The target is Transposase IS200-like domain-containing protein, from Ignavibacteria.

Target sequence: MEQIHKCKSIRLKEYDYSQAGWYYITICTKDKMCLFGRVVNGKTILNKIGTIVKKHWEEIPKHFCHVELDEYVVMPNHLHGIIIINNVGVQNFEPQQNKFQHIIPKSLGSIIRAFKSSVTQWCNKNELKYFRWQRNYYEHIIRSKKSLYNIRQYIINNPLKWELDDEYSES

Starting binder sequence: MLSRAEMEAIIEEAVRLLDEGRYSETIRLLHSYSPDERERISHVLFEMYADGEVTADQFFRLKRILDS

Predicted complex (target, then binder):
């Protein structure tokens, strides 16, 4: 009896699959100003801008079909997150029927730039023109399960470590 | 401009000083670098932590000094 069931994976021939992977990201406010909220009892309490940052981060996969999110945290003056860039498969040879869905894979840099711009535009429209990001962002490709575990733990524990820093600043 | 190897050496010295309880010397070492240099050192430190080359305690304590 023949088993023909096979998950079909079609790679885009012109897409640079070297960009696929798991990426740790840090994005900071200008001058590390605490514009997103505060930490209370080991938990972040986001203000209006921080809530928008969280919302726009979570919406990234809605705008980029090849993107998934892993662990993230919005801190008072920065965001850490893990972005998963997948290989985009093209399944068939039929023409695309929905022209407004021209899904072209975007680089990590383009995805982050779009995210930062969307938050800035929202702030501008809502009379919060003092909001500014630090230029650029930090990225680090995650190449092992050990590294992924350590990075996830760092993200998860970020609010607790922030609170401990505040306690030391009293000394 | 600091090379990767130079930044690793700075971190290794900072870890040694920290492990020996020489906190004032650790602060003086790391604060001798400019804010831009400290940010780059901090990224290397994070990568060393992710790869298990420094402990979580060492990472957290040095990161605090680098950011201060």
């Amino acid at each position: 009896m023949e088993q023909i069931h096979k998950c079909k994976s079609i790679r885009l021939k012109e897409y640079d699959y070297s960009q696929a992977g798991w990426y740790y990201i840090t994005i900071c406010t200008k001058d590390k100003m605490c514009l997103f909220g505060r930490v209370v009892n080991g938990k972040t309490i986001l203000n209006k801008i921080g809530t928008i940052v969280k919302k726009h981060w979570e919406e990234i996969p809605k705008h980029f079909c090849h993107v998934e999110l892993d662990e993230y945290v919005v801190m008072p003056n920065h965001l850490h997150g893990i972005i998963i860039i997948n290989n985009v498969g093209v399944q068939n040879f039929e023409p695309q029927q929905n022209k407004f869905q021209h899904i072209i894979p975007k680089s990590l840099g383009s995805i982050i730039r779009a995210f930062k711009s969307s938050v800035t535009q929202w702030c501008n429209k809502n009379e919060l023109k003092y909001f500014r990001w630090q230029r650029n962002y930090y990225e680090h490709i995650i190449r092992s399960k050990k590294s992924l575990y350590n990075i996830r733990q760092y993200i998860i524990n970020n609010p607790l470590k922030w609170e401990l820093d505040d306690e030391y600043s009293e000394s | 401009m600091l090379s990767r190897a130079e930044m690793e050496a700075i971190i290794e010295e900072a870890v040694r000083l920290l492990d020996e309880g020489r906190y004032s010397e650790t602060i003086r070492l790391l604060h001798s670098y400019s804010p831009d240099e400290r940010e780059r050192i901090s990224h290397v430190l994070f990568e060393m932590y992710a790869d298990g080359e420094v402990t979580a305690d060492q990472f957290f304590r040095l990161k605090r000094i680098l950011d201060s």

All structures and outcomes here come from computed predictions, not measurements.

## Step 1

How does the starting binder respond to T26V in helix 2 and A56L in helix 4?

Result: It is predicted to bind more tightly, and both substitutions enter the baseline, the best design so far. A56 had no steady contact, whereas the longer leucine reaches target Y154 and N157. Binder Y49 and F60 also settle against Y154, and F46 against target H140. Position 26 stays out of contact, so leucine is the likelier contributor.

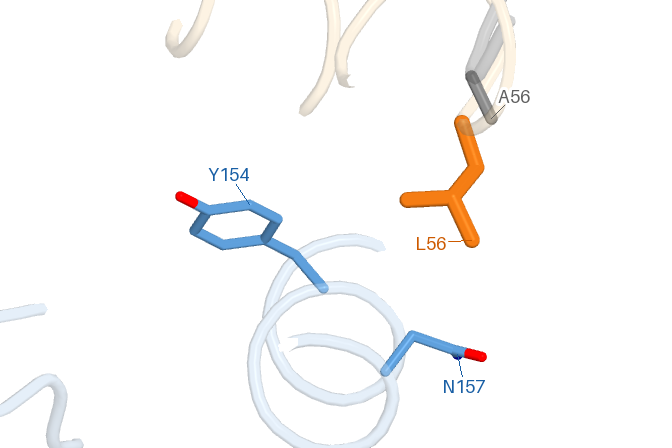
A56L beside target Y154 and N157, with the old side chain gray, the new one orange and target residues blue. Here and below, any dashes link polar atoms that lie close in one sampled model; some don't hold up in repeat predictions, and the text doesn't count them.

## Step 2

What follows from F46L in helix 3 together with F60Y in helix 4?

Result: Predicted binding is much weaker. F46 lay among target Y24, Y138, H140, I151 and Y154, but the smaller leucine keeps only Y24 and Y154. Y60 retains target K161 while losing Y154 and N157, and binder Y49 and L56 lose packing too. Either substitution could be loosening this largely hydrophobic cluster.

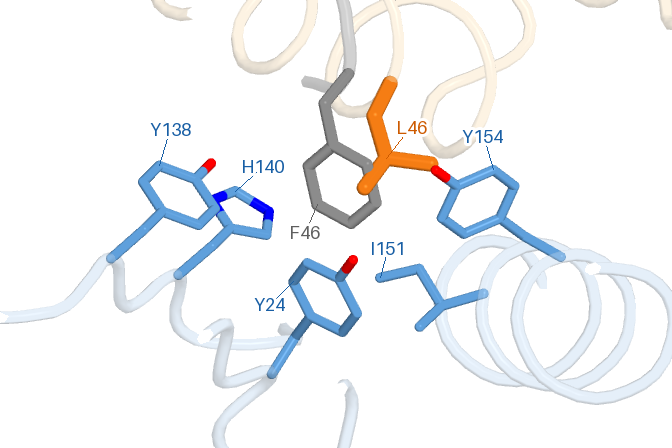
F46L with target Y24, Y138, H140, I151 and Y154.

## Step 3

How do F46Y and A50T, a turn apart on helix 3, fare?

Result: The design is predicted to bind far more weakly. No reliable bound arrangement emerges, so new contacts cannot be read. F46 and A50 both rested against target I151, where an added hydroxyl or a branched threonine may be hard to accommodate.

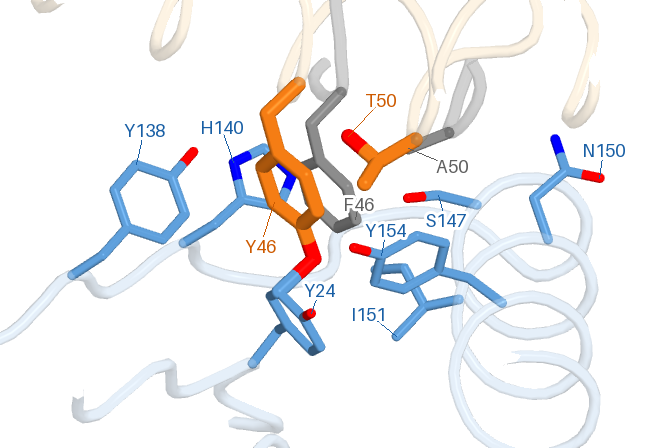
F46Y and A50T near target Y24, Y138, N150, I151 and Y154.

## Step 4

Suppose F46R is paired with F59S in helix 4. What happens?

Result: Binding is predicted to be far weaker, and the binder's placement is uncertain. Both phenylalanines touched target Y154. A charged arginine and a small polar serine are probably poor replacements for that nonpolar surface.

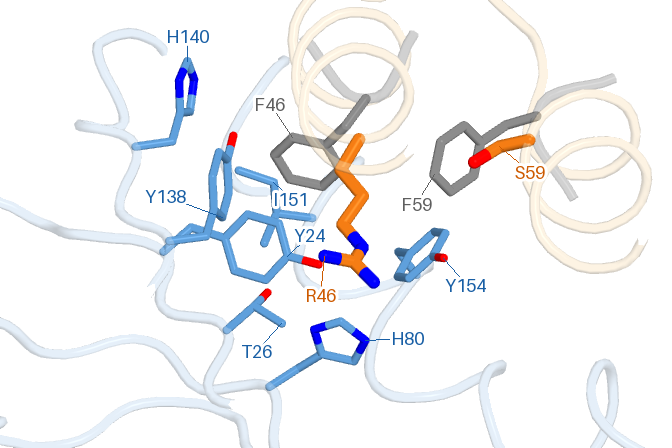
F46R and F59S near target Y24, Y138, H140, I151 and Y154.

## Step 5

What is the effect of H43F in helix 3 with F60L?

Result: This pair is predicted to bind much more weakly. F43 lies against target Y138, as histidine did. L60 keeps target K161 but gives up Y154 and N157, suggesting that hydrophobicity alone cannot replace the phenyl ring's shape.

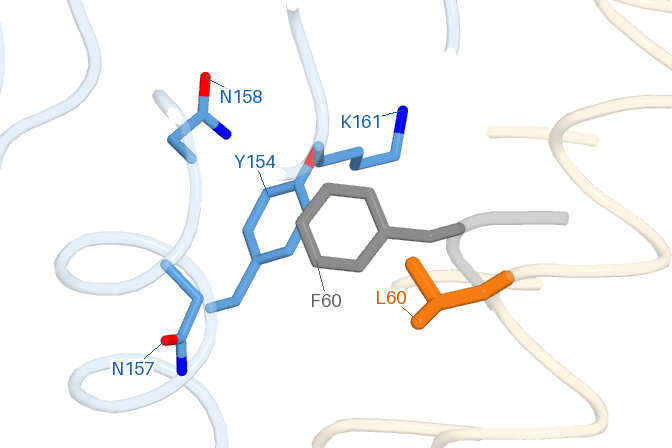
F60L with target Y154, N157, N158 and K161.

## Step 6

What if Y49F removes a hydroxyl from helix 3 while F60Y adds one to helix 4?

Result: The prediction is weaker binding. F49 keeps its packing on target N150 and Y154 and its backbone hydrogen bond to N150, but loses tyrosine's bond to the N150 backbone. Y60 again touches only target K161. Both losses may matter.

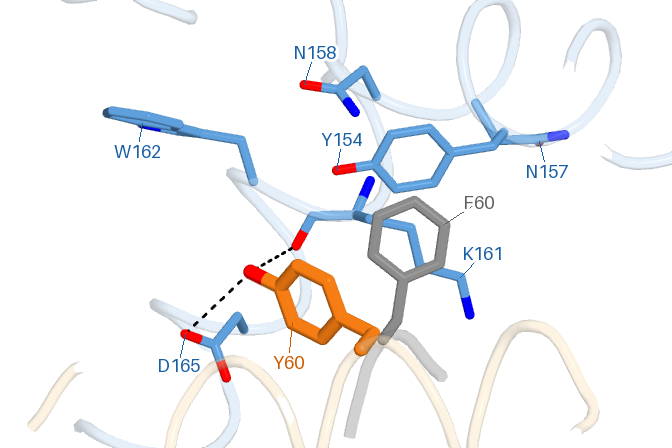
F60Y with target Y154, N157, N158 and K161.

## Step 7

How do R64K and L66A, both in helix 4, compare with the baseline?

Result: The design is predicted to bind more tightly, and both substitutions are carried forward. Lysine keeps arginine's positive charge and its packing on target L164 and D165, though not the salt bridge to D165. Position 66 has no steady contact before or after. The contacts do not explain the gain.

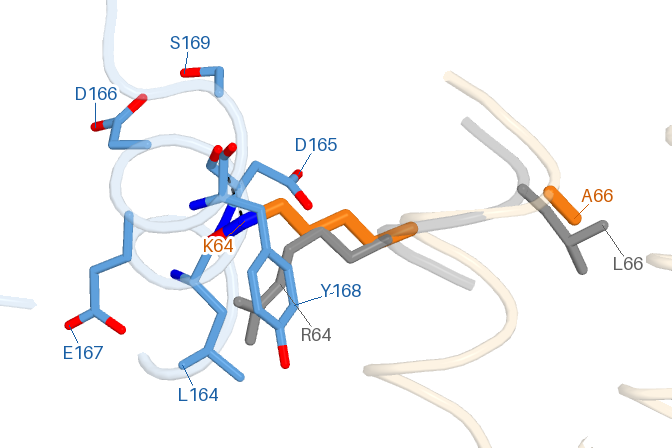
R64K and L66A, with target L164, D165 and Y168.

## Step 8

What comes of placing amides on helix 3 through E47N and A50Q?

Result: This variant is predicted to bind more weakly. The shorter N47 only grazes target H140, where glutamate had packed. Q50 adds hydrogen bonds to target H140 and S147, but binder F46 loses Y138 and Y154. The new bonds apparently fail to compensate for the disturbed packing.

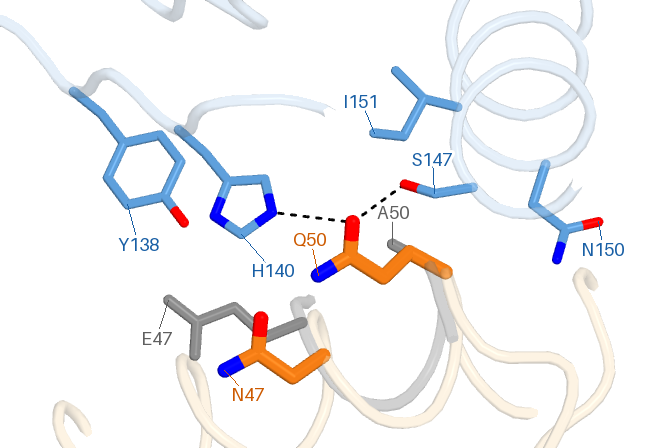
A50Q and E47N with target Y138, H140, S147, N150 and I151.

## Step 9

How does the baseline respond to the charge reversal E47R plus F60N?

Result: Predicted binding becomes far weaker. R47 still meets target H140. F60 spanned target Y154, N157, N158 and K161, while the small, polar asparagine reaches only K161. Binder Y49 and L56 also leave Y154, and F46 leaves H140, so the missing ring may have supported neighboring contacts.

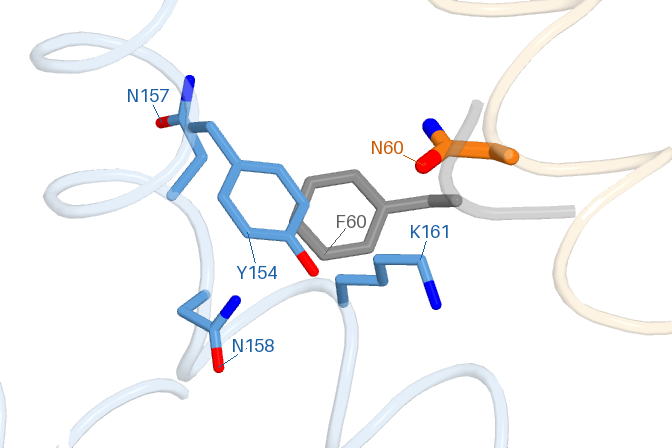
F60N with target Y154, N157, N158 and K161.

## Step 10

What does F46H do alongside R61K in helix 4?

Result: The binder is predicted to bind much more weakly. The smaller, more polar histidine ring keeps target Y24, Y138 and Y154 but loses H140 and I151. Binder A50 and D51 gain hydrogen bonds to target S147. Since position 61 has no steady contact either way, poorer filling at 46 is the likelier cause.

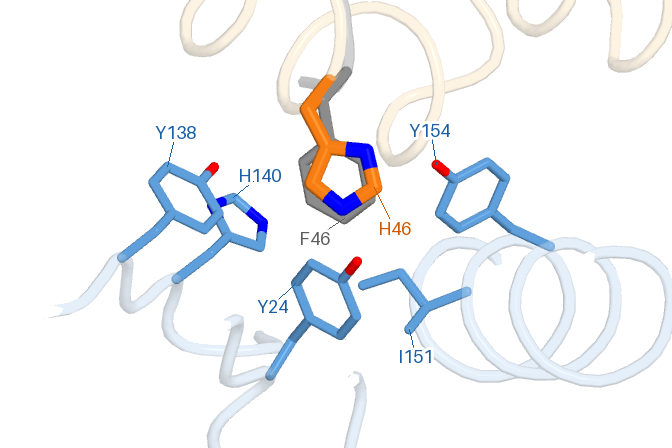
F46H with target Y24, Y138, H140, I151 and Y154.

## Step 11

And what of F46W combined with D51A, also in helix 3?

Result: Much weaker binding is predicted. Tryptophan touches the same target residues as phenylalanine, but binder E47 loses H140 and F60 loses N157, perhaps because the larger ring shifts the binder. A51 only brushes target K146 and N150, without the backbone hydrogen bond D51 made to K146.

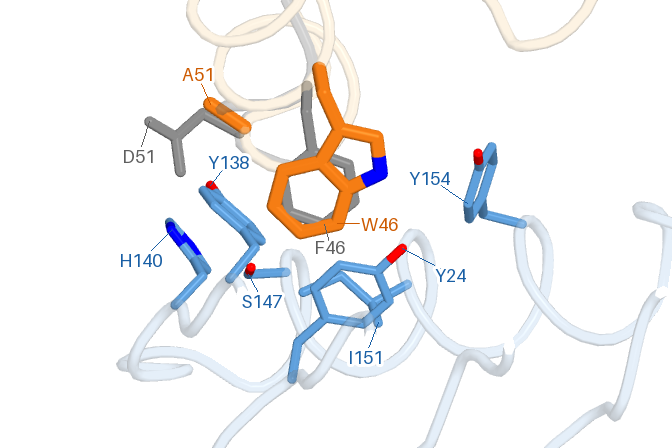
F46W and D51A near target Y24, Y138, H140, S147, I151 and Y154.

## Step 12

How do the adjacent helix 4 substitutions K63V and K64N fare?

Result: They yield a design predicted to bind more weakly. Valine loses K63's faint contact with target Y154, and N64 keeps target D165 but not L164. Shorter reach, or less positive charge near the acidic D165, could be responsible.

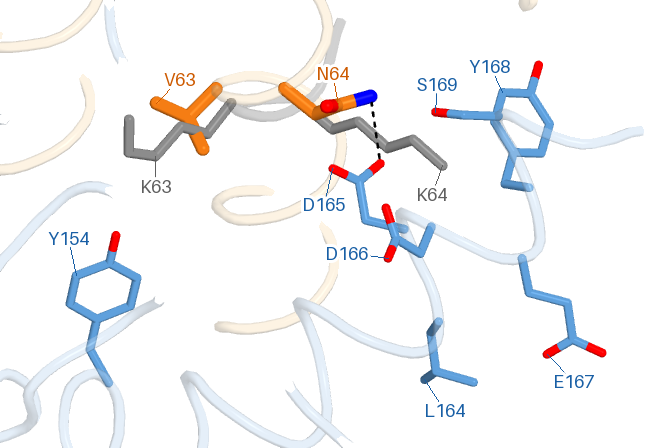
K64N and K63V with target Y154, L164 and D165.

## Step 13

What happens when Y49N accompanies K64I?

Result: The design is predicted to bind far more weakly. N49 keeps its backbone hydrogen bond to target N150 but loses the ring's packing on N150 and Y154 and the bond to the N150 backbone. Uncharged I64 stays on target D165 and trades L164 for Y168. Binder E47 gains a hydrogen bond to target Y138, seemingly too little to offset the losses.

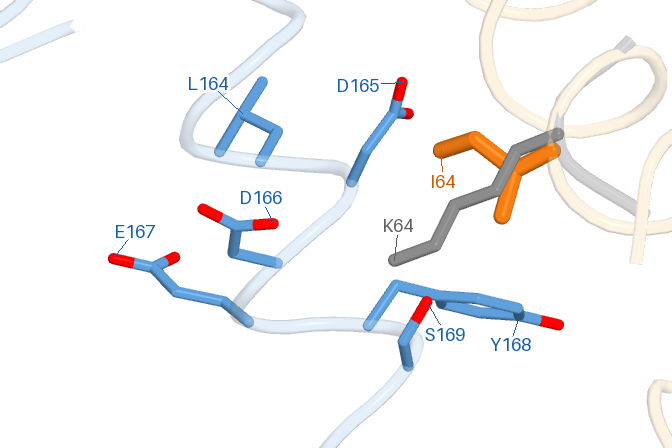
K64I with target L164, D165 and Y168.

## Step 14

What is the effect of R61E and K63M in helix 4?

Result: Predicted binding is essentially unchanged, and the baseline stays. Neither new side chain contacts the target steadily, nor did R61, and K63 only grazed target Y154. Such limited involvement may explain why altering their charges makes little difference.

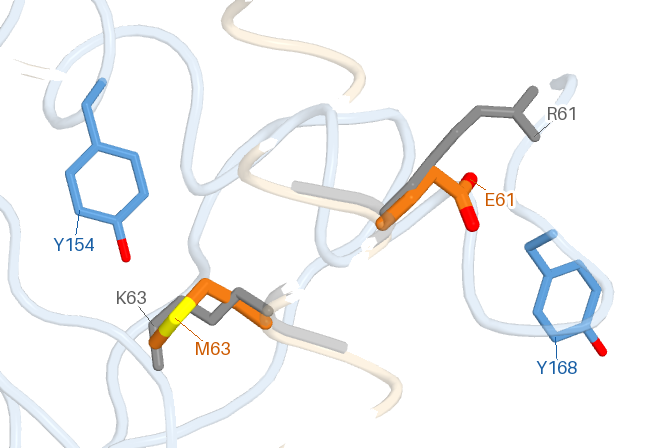
R61E and K63M, with target Y154 and Y168.

## Step 15

How does helix 3 respond to E47D and A50F?

Result: Binding is predicted to be much weaker, with no dependable model of the complex. A50 sat close against target S147 and I151, where a phenyl ring may not fit. Shortening E47, which lay on target H140, could also contribute.

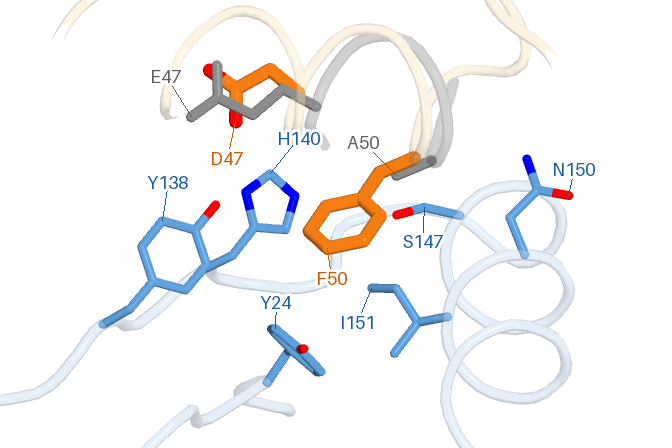
A50F and E47D near target Y138, H140, S147, N150 and I151.

## Step 16

What if E47D is instead paired with I11V in helix 1?

Result: This design too is predicted to bind far more weakly. D47 keeps the packing on target H140 and adds hydrogen bonds to Y138 and H140, while binder F60 loses target N157. Position 11 has no steady contact, though it might affect the binder's fold. The contacts do not account for so large a drop.

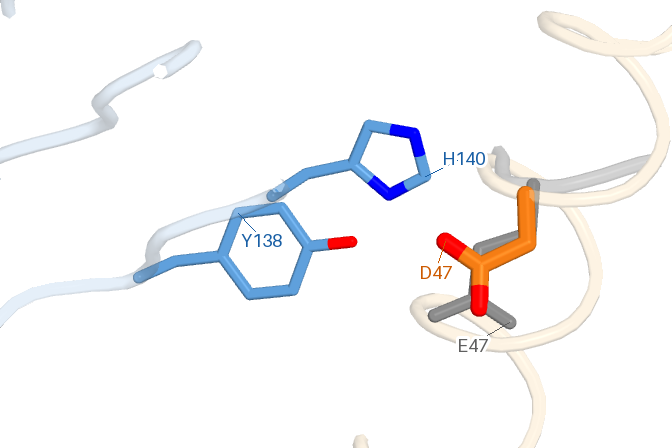
E47D with target Y138 and H140.

## Step 17

What follows from F59L and D67E in helix 4?

Result: The binder is predicted to bind more tightly, and both substitutions join the baseline. Leucine preserves the nonpolar contact with target Y154, and E67 skims target K32 as aspartate did. Binder E47 gains a hydrogen bond to target Y138. A subtle reseating is possible, but neither substitution can be credited alone.

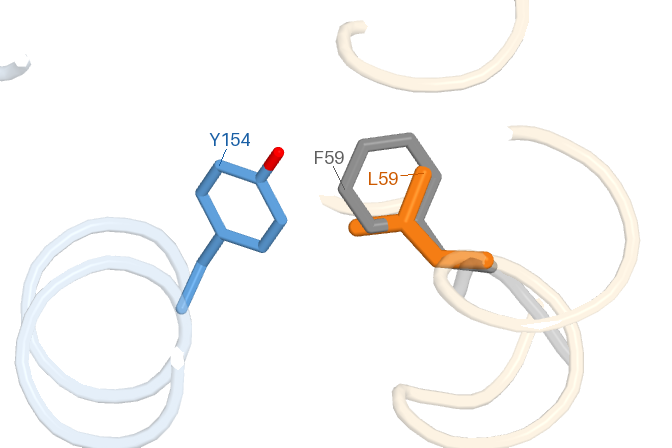
F59L with target Y154.

## Step 18

How do H43L and the loop substitution G52R fare?

Result: Far weaker binding is predicted, and no trustworthy binding position is found. H43 rested on target Y138, and G52 lightly touched K146 and N150. Leucine may match Y138 poorly, or arginine may strain the loop or repel K146.

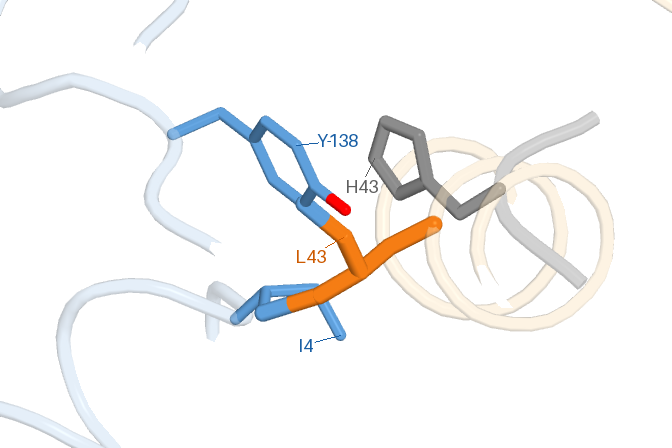
H43L with target I4 and Y138.

## What the predictions favor

The best design comes from step 17 and carries T26V, A56L, F59L, R64K, L66A and D67E. It is predicted to bind far more tightly than the starting binder.

Final sequence: MLSRAEMEAIIEEAVRLLDEGRYSEVIRLLHSYSPDERERISHVLFEMYADGEVTLDQLFRLKKIAES

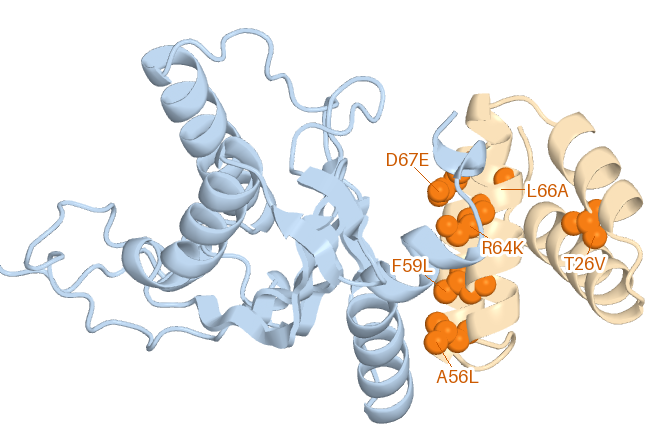
The final complex, with the target pale blue, the binder pale orange and side chains that differ from the start as orange spheres.

Because substitutions come in pairs, preferences at single positions are inferences. On binder helix 3, the predictions favor phenylalanine at 46, set between the target's strand residues Y24, Y138 and H140 and its helical I151 and Y154. Around it they favor H43 on target Y138, E47 on Y138 and H140, and a small alanine at 50 against I151. Y49 offers target N150 both a ring and a hydroxyl, while the backbone of D51 bonds to target K146.

On helix 4, they favor nonpolar side chains around target Y154: leucine at 56 and 59, and phenylalanine at 60, reaching toward K161. In the final model, binder K63 also packs on Y154 and D57 forms a salt bridge with K161. Lysine suits position 64, lying against target D165 and hydrogen bonding to the W162 backbone.

The predictions argue against replacing F46 or F60, even with other aromatics, and against enlarging A50, shortening E47 or removing the ring of Y49. They do not favor extra hydrogen bonds that come at the expense of this packing.